The starting design is a nanobody of 126 residues, modelled against the ChaB protein of Actinokineospora, with its binding loops lying across the target's helices and N-terminal tail. Everything said here about structure and binding comes from computed predictions, with nothing measured.

The target sequence, which may be a single domain of the protein: MPRPTSPKTLSQTHELVMSFRPAYTAPPADWKAFREKAARLYTEIADIDRHHHHEAMAWASSEREKAAEIGRAMREARAVEAK

The starting nanobody, numbered sequentially rather than by an antibody scheme: QVQLVESGGGLVQPGGSLRLSCAASGDLFWLYAQGWYRQAPGKQRELVAHITSDGRTKYADSVKGRFTISRDNAKNTVYLQMNSLKPEDTAVYYCNEGALESFPSGMVPAGKMQSWGQGTQVTVSS

A model of the two together, with the target as the first chain:
């Protein structure tokens, strides 16, 4: 697979994020990793594609929140199993 | 375009050790999962070790406790430390980079946008 280059625009960042989106059935750890990577990419593009700064930051915040939600669910599941 | 170059193979006696390296070219290495596969003559290529972008690992049962996969994102490199080598470890070892964090255990990735190296020979013999 040819690896994409670092994105220069928010639009290219969306394309990159879609390229490593896991299957619907992927385990929670894979989804959490995906959300964290997406959040990092959106955070980075906000200072490169400055015309779209606020939109990029909104995407970053949304993905970060989704990753945190998955993390909480995973911790709760492990706590139940430990009992 | 990503190029993957394996190195570190060779001839070693049973019980010996080798460290394989896989250098990847290009940007965004940190996004992708990496794996080591091996293929002995007349056999299918099989998973040896896999590491996700965030560092979670998985090993074939036959190498657990003897082999360790690791990654260094600053150097765009994946390693396979192979200890307590046995004749049945003799194979060509291939590095693989894929978009997915997880692969089914024991399966060779197929039909995906994947990158493979050219392989490095490991021979374990008296």
């Amino acid at each position: 697979m040819p690896r994409p280059t670092s994105p220069k625009t928010l639009s290219q960042t969306h394309e990159l994020v879609m390229s490593f989106r896991p299957a619907y059935t992927a385990p929670p750890a894979d989804w959490k990793a995906f959300r964290e990577k997406a959040a990092r990419l959106y955070t980075e593009i906000a200072d490169i594609d400055r015309h779209h700064h606020h939109e990029a930051m909104a995407w970053a915040s949304s993905e970060r929140e989704k990753a945190a939600e998955i993390g909480r669910a995973m911790r709760e599941a492990r706590a139940v199993e430990a009992k | 375009q990503v190029q993957l170059v394996e190195s570190g193979g060779g001839l070693v006696q049973p019980g010996g050790s080798l460290r394989l390296s896989c250098a990847a070219s290009g940007d965004l290495f940190w996004l992708y999962a990496q794996g080591w596969y091996r293929q002995a003559p007349g056999k299918q290529r099989e998973l040896v070790a896999h590491i996700t972008s965030d560092g979670r690992t998985k090993y074939a049962d036959s190498v657990k406790g003897r082999f360790t996969i690791s990654r260094d994102n600053a150097k765009n490199t994946v390693y396979l430390q192979m200890n307590s080598l046995k004749p049945e470890d003799t194979a060509v070892y291939y590095c693989n980079e894929g978009a997915l964090e997880s692969f089914p255990s024991g399966m060779v990735p197929a039909g995906k946008m994947q990158s493979w190296g050219q392989g490095t020979q490991v021979t374990v013999s008296s």

In the binder's CDR1, W30 and L31 lie on the helices, W30 against target K37, R40 and L41, and L31 against L16, F20, K37 and L41. Binder D27 and L28 follow the tail. There, target R3 is surrounded by binder V2, S25, D27 and Y32 and forms a salt bridge with E97. From CDR2 and CDR3, R56 and E101 pair with the opposite charges of target D30 and K37, respectively.

What happens when L31P puts a proline into CDR1? Predicted affinity is far lower, so the starting sequence remains the working design. The leucine touches target L16, F20, K37 and L41, and its backbone hydrogen-bonds to K37, whereas the mutant cannot be placed reliably. Proline probably both shortens the hydrophobic reach and distorts the loop.

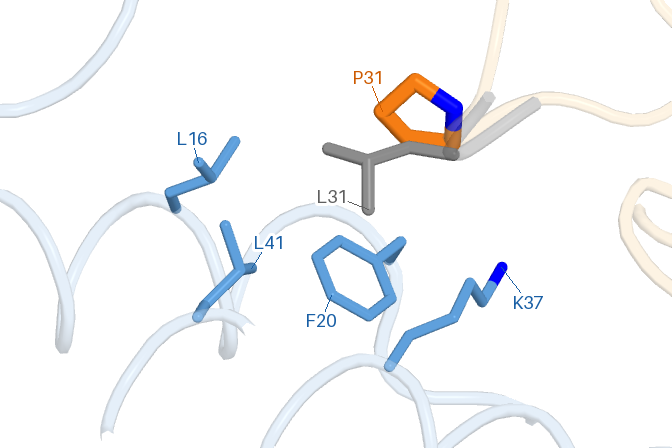
L31P is laid onto the earlier pose beside target L16, F20, K37 and L41, with the old side chain gray, the new one orange and target residues blue. The close-ups each come from a single predicted structure, whose polar contacts are dashed; the discussion ignores those that don't recur across predictions.

Does it matter if D27E lengthens the binder's acidic side chain by one carbon? The edit is predicted to impair binding and is dropped. Aspartate hydrogen-bonds to target S6 and, through its backbone, to R3. Glutamate keeps the R3 bond, rests against T5 and S6, and bonds to the S6 backbone. But the binder shifts, and despite new CDR3 contacts, L31 loses target L16 and its bond to K37. The extra length seems to be accommodated at a cost elsewhere.

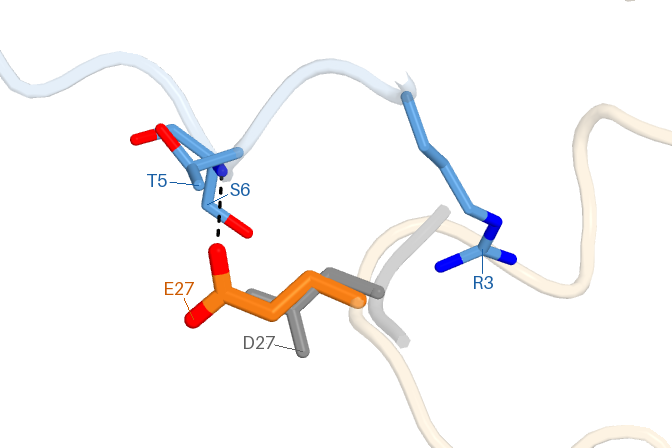
D27E is shown with target R3, T5 and S6.

How does the complex respond when Y32F removes a hydroxyl from the binder? Predicted affinity is higher, and this mutant becomes the working design. Tyrosine leans on target R3, while phenylalanine reaches F20 as well. Binder A99 also gains contact with F20, and M113 with target P4 and S19. A plausible reading is that a ring without a polar tip settles more easily beside the target's hydrophobic F20.

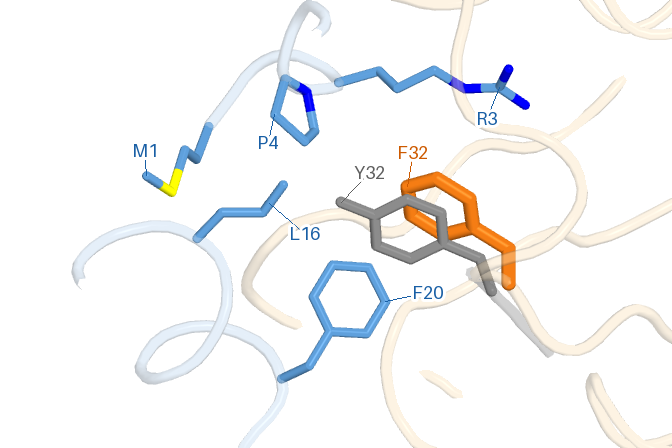
Y32F appears among target M1, R3, P4, L16 and F20.

What about F29H, which gives the binder a smaller, more polar ring? It is predicted to destabilize the complex severely. F29 only grazes target R3, yet with histidine no dependable bound arrangement emerges. The target contacts do not explain this, though F29 may help shape CDR1 from within.

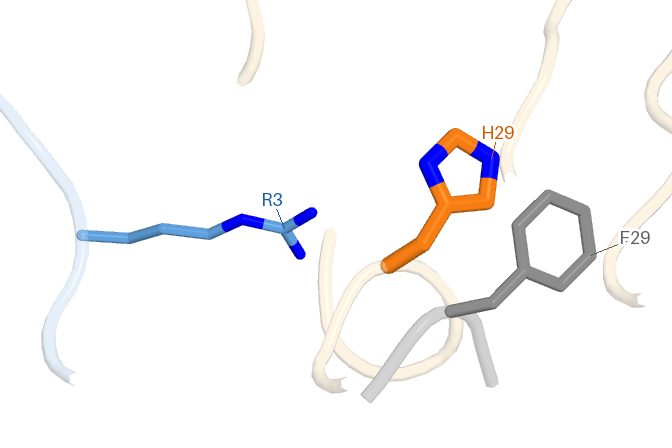
F29H is drawn next to target R3.

And if F29E places a negative charge at that position? This mutant is expected to be a much weaker binder. Glutamate could in principle pair with target R3, which the phenylalanine brushes, but the prediction yields no convincing complex. Both replacements fit the idea that the loop needs a hydrophobic residue here.

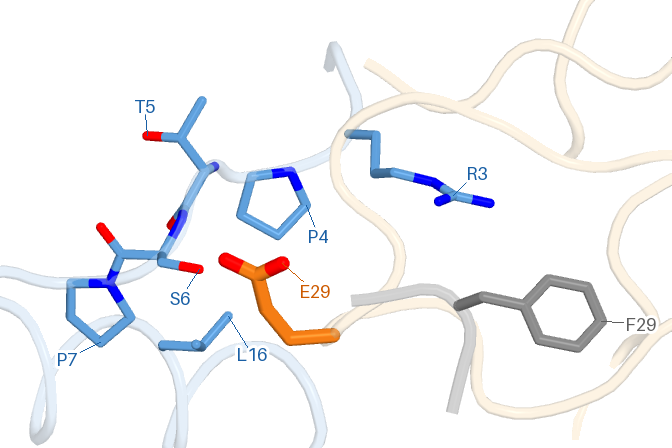
F29E is overlaid on the earlier pose with target R3, P4, T5, S6, P7 and L16.

What does F32L do, trading the binder's aromatic ring for a branched hydrocarbon? It is predicted to impair binding greatly. Phenylalanine lies against target R3 and F20, and with leucine the binder's position becomes uncertain. Hydrophobicity alone appears insufficient, perhaps because a flat ring offers arginine and phenylalanine a face that leucine lacks.

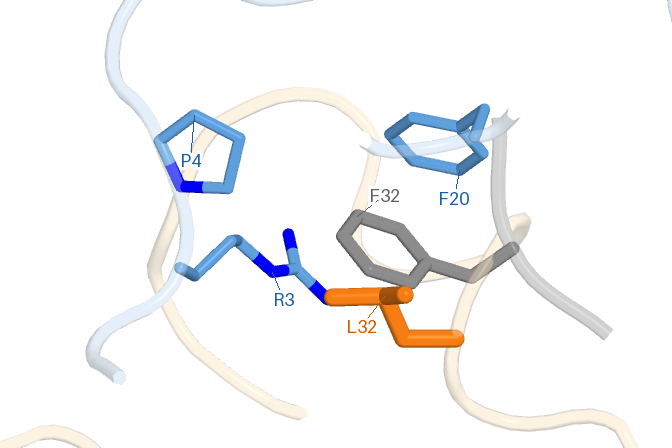
F32L is set onto the earlier pose near target R3, P4 and F20.

How does a small polar residue fare there, in F32S? Predicted affinity is much lower. No trustworthy binding geometry replaces the ring's contacts with target R3 and F20. Serine is presumably too short to span them, and its hydroxyl offers little to a nonpolar neighbour.

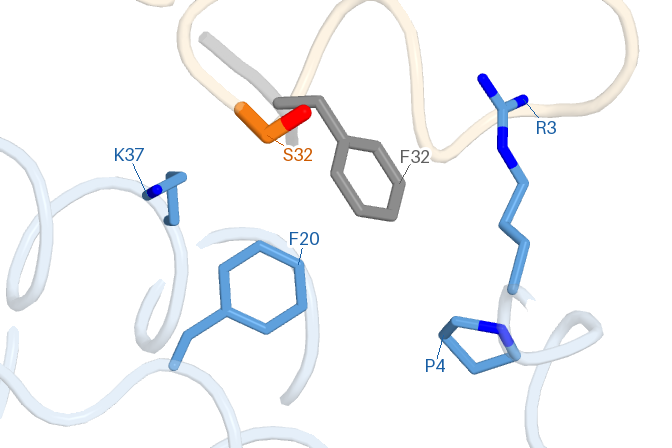
F32S is superimposed on the earlier pose with target R3, P4, F20 and K37.

What follows when D27Q swaps the binder's aspartate for a longer, neutral amide? The edit is predicted to be very harmful. Aspartate bonds to target R3 and S6, while the glutamine mutant has no reliable placement. Glutamine can still form hydrogen bonds, so length or charge may be responsible, but this edit changes both.

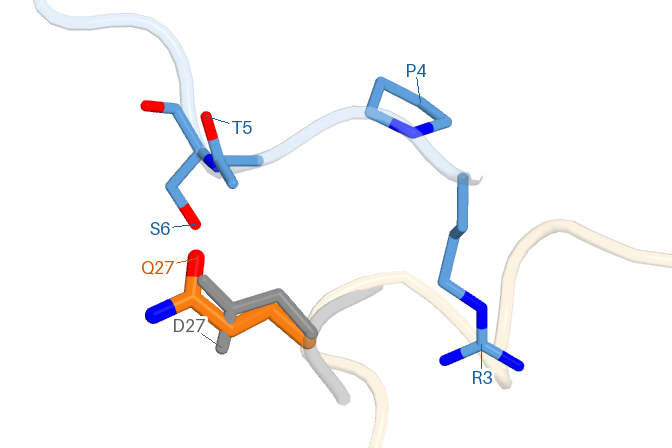
D27Q is laid onto the earlier pose alongside target R3, P4, T5 and S6.

What is the effect of enlarging the binder's neighbouring leucine with L28F? A far weaker binder is expected. In the working design, L28 nestles along target P4, T5 and S6, but phenylalanine leaves the complex poorly defined. The larger, rigid ring may not fit against this stretch of the tail.

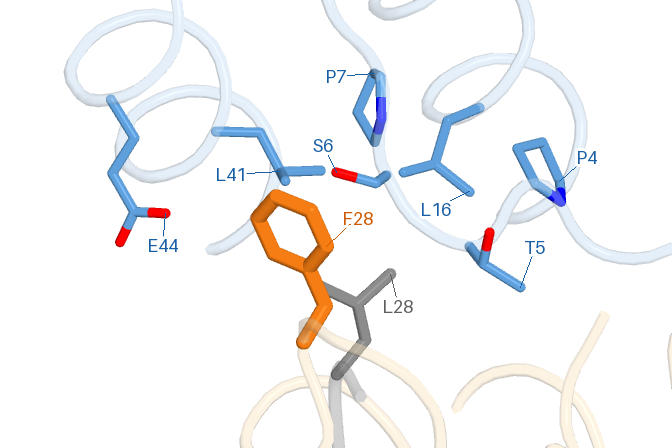
L28F is shown amid target P4, T5, S6, P7, L16, L41 and E44.

What if D27N keeps the shape of the binder's aspartate and removes its charge? This is predicted to destabilize the complex greatly. Asparagine merely skims target T5 and S6, without aspartate's hydrogen bonds to R3 and S6. The binder moves, L31 loses its bond to target K37, and F32 and R56 come away from target F20 and A29. With size nearly unchanged, the charged carboxylate looks important, possibly as the better hydrogen-bond acceptor for S6.

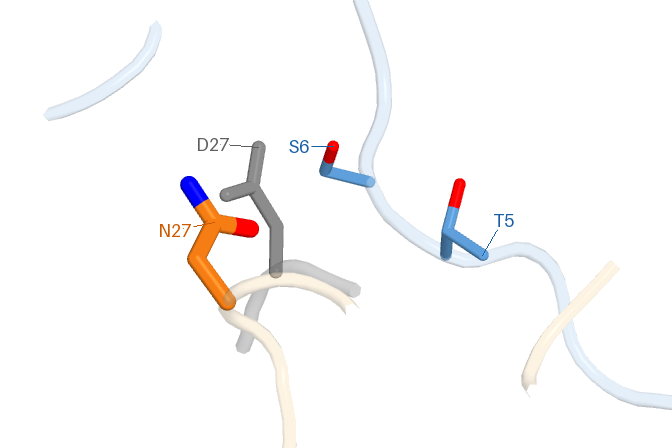
D27N is seen with target T5 and S6, with the old binder laid onto the new pose.

How does W30D play out, putting a binder acid near the target's basic side chains? Predicted affinity is far lower. Tryptophan covers target K37, R40 and L41. The aspartate does form a salt bridge with R40, but that broad packing is gone, and binder L31 loses target L16. Lysine and arginine have long hydrocarbon stems, and covering them is apparently worth more here than pairing with a charged tip.

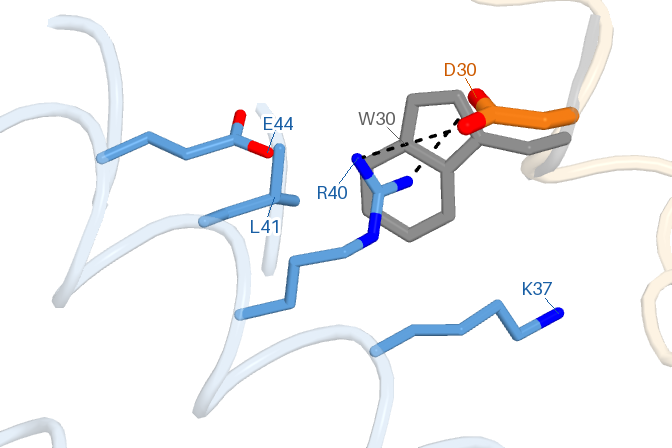
W30D faces target K37, R40, L41 and E44.

What about a small, uncharged residue in the same place, with W30T? It is predicted to impair binding severely. Threonine makes no lasting contact where tryptophan spans target K37, R40 and L41. Binder S25 also loses its backbone bond to target R3, and L31 parts from L16, suggesting that the large ring helps seat the surrounding loop.

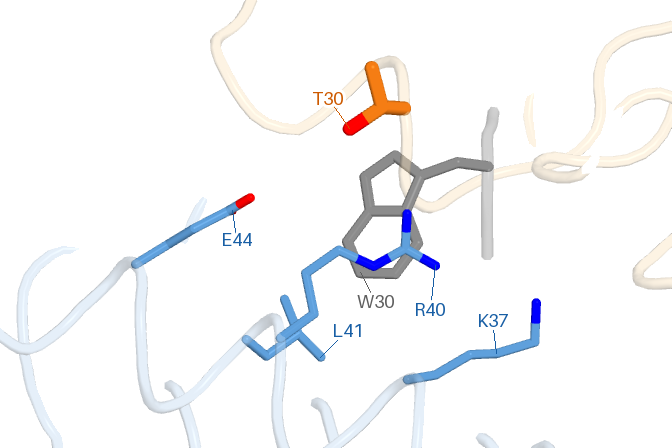
W30T is drawn with target K37, R40, L41 and E44.

Where does D27S lead, with a short hydroxyl side chain replacing the binder's acid? The mutant is expected to be a much weaker binder. Serine still hydrogen-bonds to target S6, but its backbone now bonds to T5 and S6 instead of R3. The shifted binder picks up target P2, P7 and D30, while losing the L31 bond to target K37, the F32 contact with F20 and the R56 contact with A29. Local hydrogen bonds seem not to make up for displacing the binder on the helices.

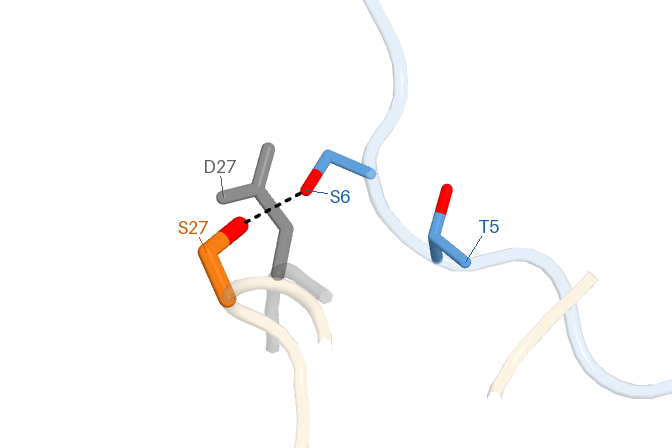
D27S appears beside target T5 and S6, with the old binder superimposed on the new pose.

What does W30E bring, given that glutamate reaches farther from the binder than aspartate? The edit is predicted to be highly harmful. Tryptophan's packing against target K37, R40 and L41 gives way to no persistent contact, and binder L31 again loses target L16. All the replacements here point toward a need for broad nonpolar surface.

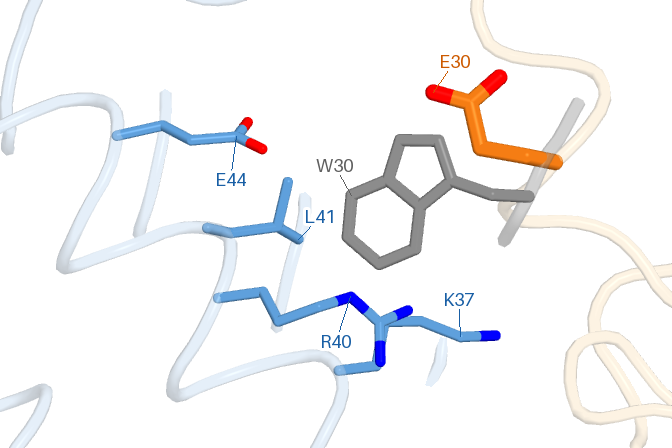
W30E is shown opposite target K37, R40, L41 and E44.

And what of F32D, which puts a binder acid close to target R3? It is predicted to destabilize the complex profoundly. The ring that touches target R3 and F20 is removed, and no credible bound structure results. Any attraction to arginine is probably outweighed by lost packing and the cost of a charge beside F20.

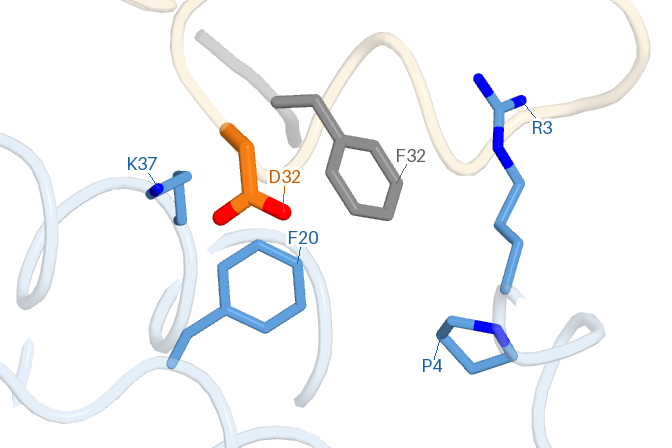
F32D is placed on the earlier pose with target R3, P4, F20 and K37.

What happens in CDR3 when A99N replaces a methyl group with an amide side chain? The edit is predicted to improve binding, and it joins Y32F in the working design. Alanine simply touches target F20. Asparagine keeps that contact and adds a hydrogen bond to the backbone of target S19, while binder K112 comes to rest on target M1. The gain likely comes from adding a polar bond without surrendering existing packing.

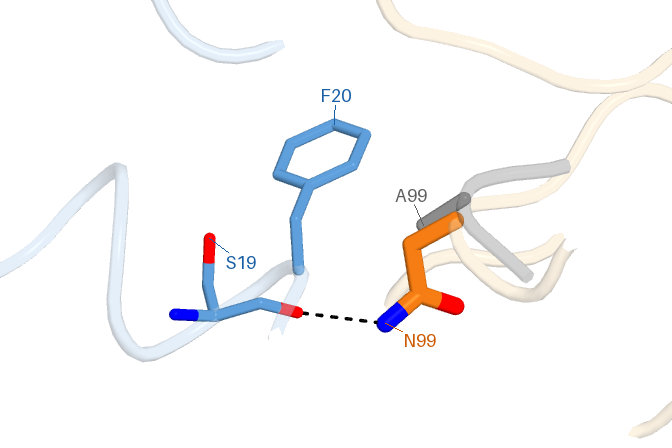
A99N is pictured with target S19 and F20.

How does CDR2 take to a proline, in D54P? Predicted affinity is lower, and the edit is not kept. Both residues touch target A33, and binder E101 now does too, but binder R56 loses its hydrogen bond to the backbone of target A29. Proline may restrict the loop in a way that costs this nearby bond.

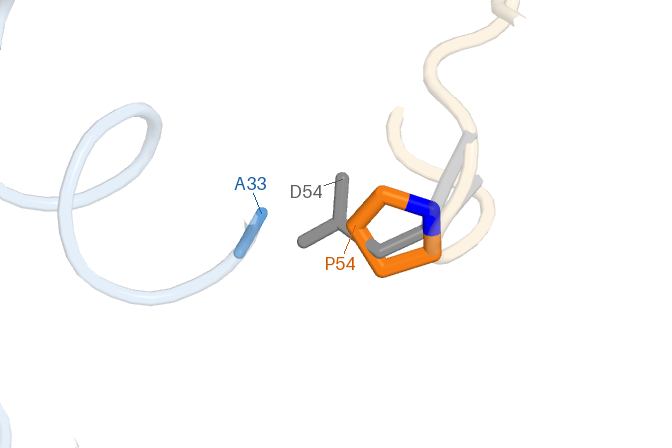
D54P is shown against target A33.

What comes of F32V, a compact hydrophobic residue in place of the binder's ring? It is predicted to impair binding greatly and is set aside. Phenylalanine by now touches target R3, P4 and F20, whereas valine reaches only R3. The binder shifts, and although its G26 backbone gains a bond to R3, L31 loses target L41, and R56 and N99 lose their bonds to the target backbone at A29 and S19. As with leucine, serine and aspartate, the likely deficit is the aromatic ring.

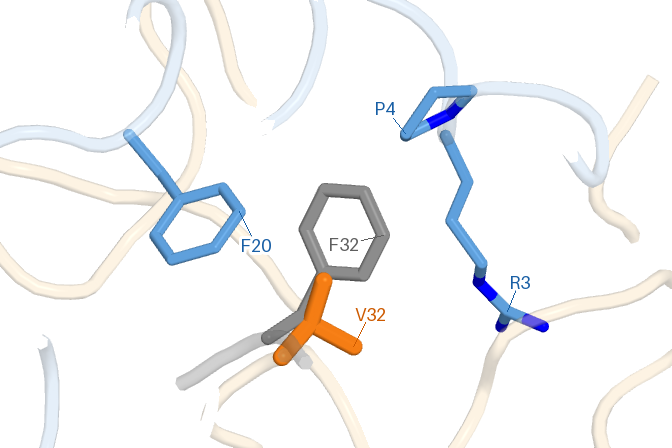
F32V is drawn beside target R3, P4 and F20.

The best design overall is Y32F/A99N. Its interface is modelled with confidence, and its predicted affinity is much higher than that of the starting nanobody.

Its sequence: QVQLVESGGGLVQPGGSLRLSCAASGDLFWLFAQGWYRQAPGKQRELVAHITSDGRTKYADSVKGRFTISRDNAKNTVYLQMNSLKPEDTAVYYCNEGNLESFPSGMVPAGKMQSWGQGTQVTVSS

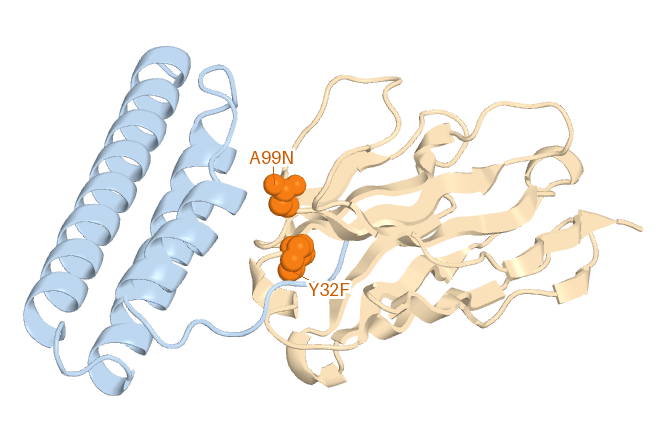
The whole final complex shows the target in pale blue and the binder in pale orange, with the side chains changed by Y32F/A99N as orange spheres.

So what does this target want from a binder? The predictions favor a CDR1 that holds the tail and the helices together. Along the tail, that means aspartate at binder position 27 to bond with target R3 and S6, and leucine at 28 against P4, T5 and S6. On the helices, it means tryptophan at binder position 30 over target K37, R40 and L41, and leucine at 31 reaching L16 and F20. Phenylalanine at binder position 32 links the two regions by touching target R3, P4 and F20. Phenylalanine is also preferred at 29, although it hardly meets the target.

Around this core, the predictions favor asparagine at binder position 99, bonded to the backbone of target S19. The salt bridges from binder R56, E97 and E101 to target D30, R3 and K37 persist in the final model, though no mutant tests them directly. The predictions disfavor proline at binder positions 31 and 54, a neutral or longer residue at 27, a bulky ring at 28, polar replacements at 29 and 30, and loss of the aromatic ring at 32. In these models, a new hydrogen bond or salt bridge is worth having when the packing around it survives.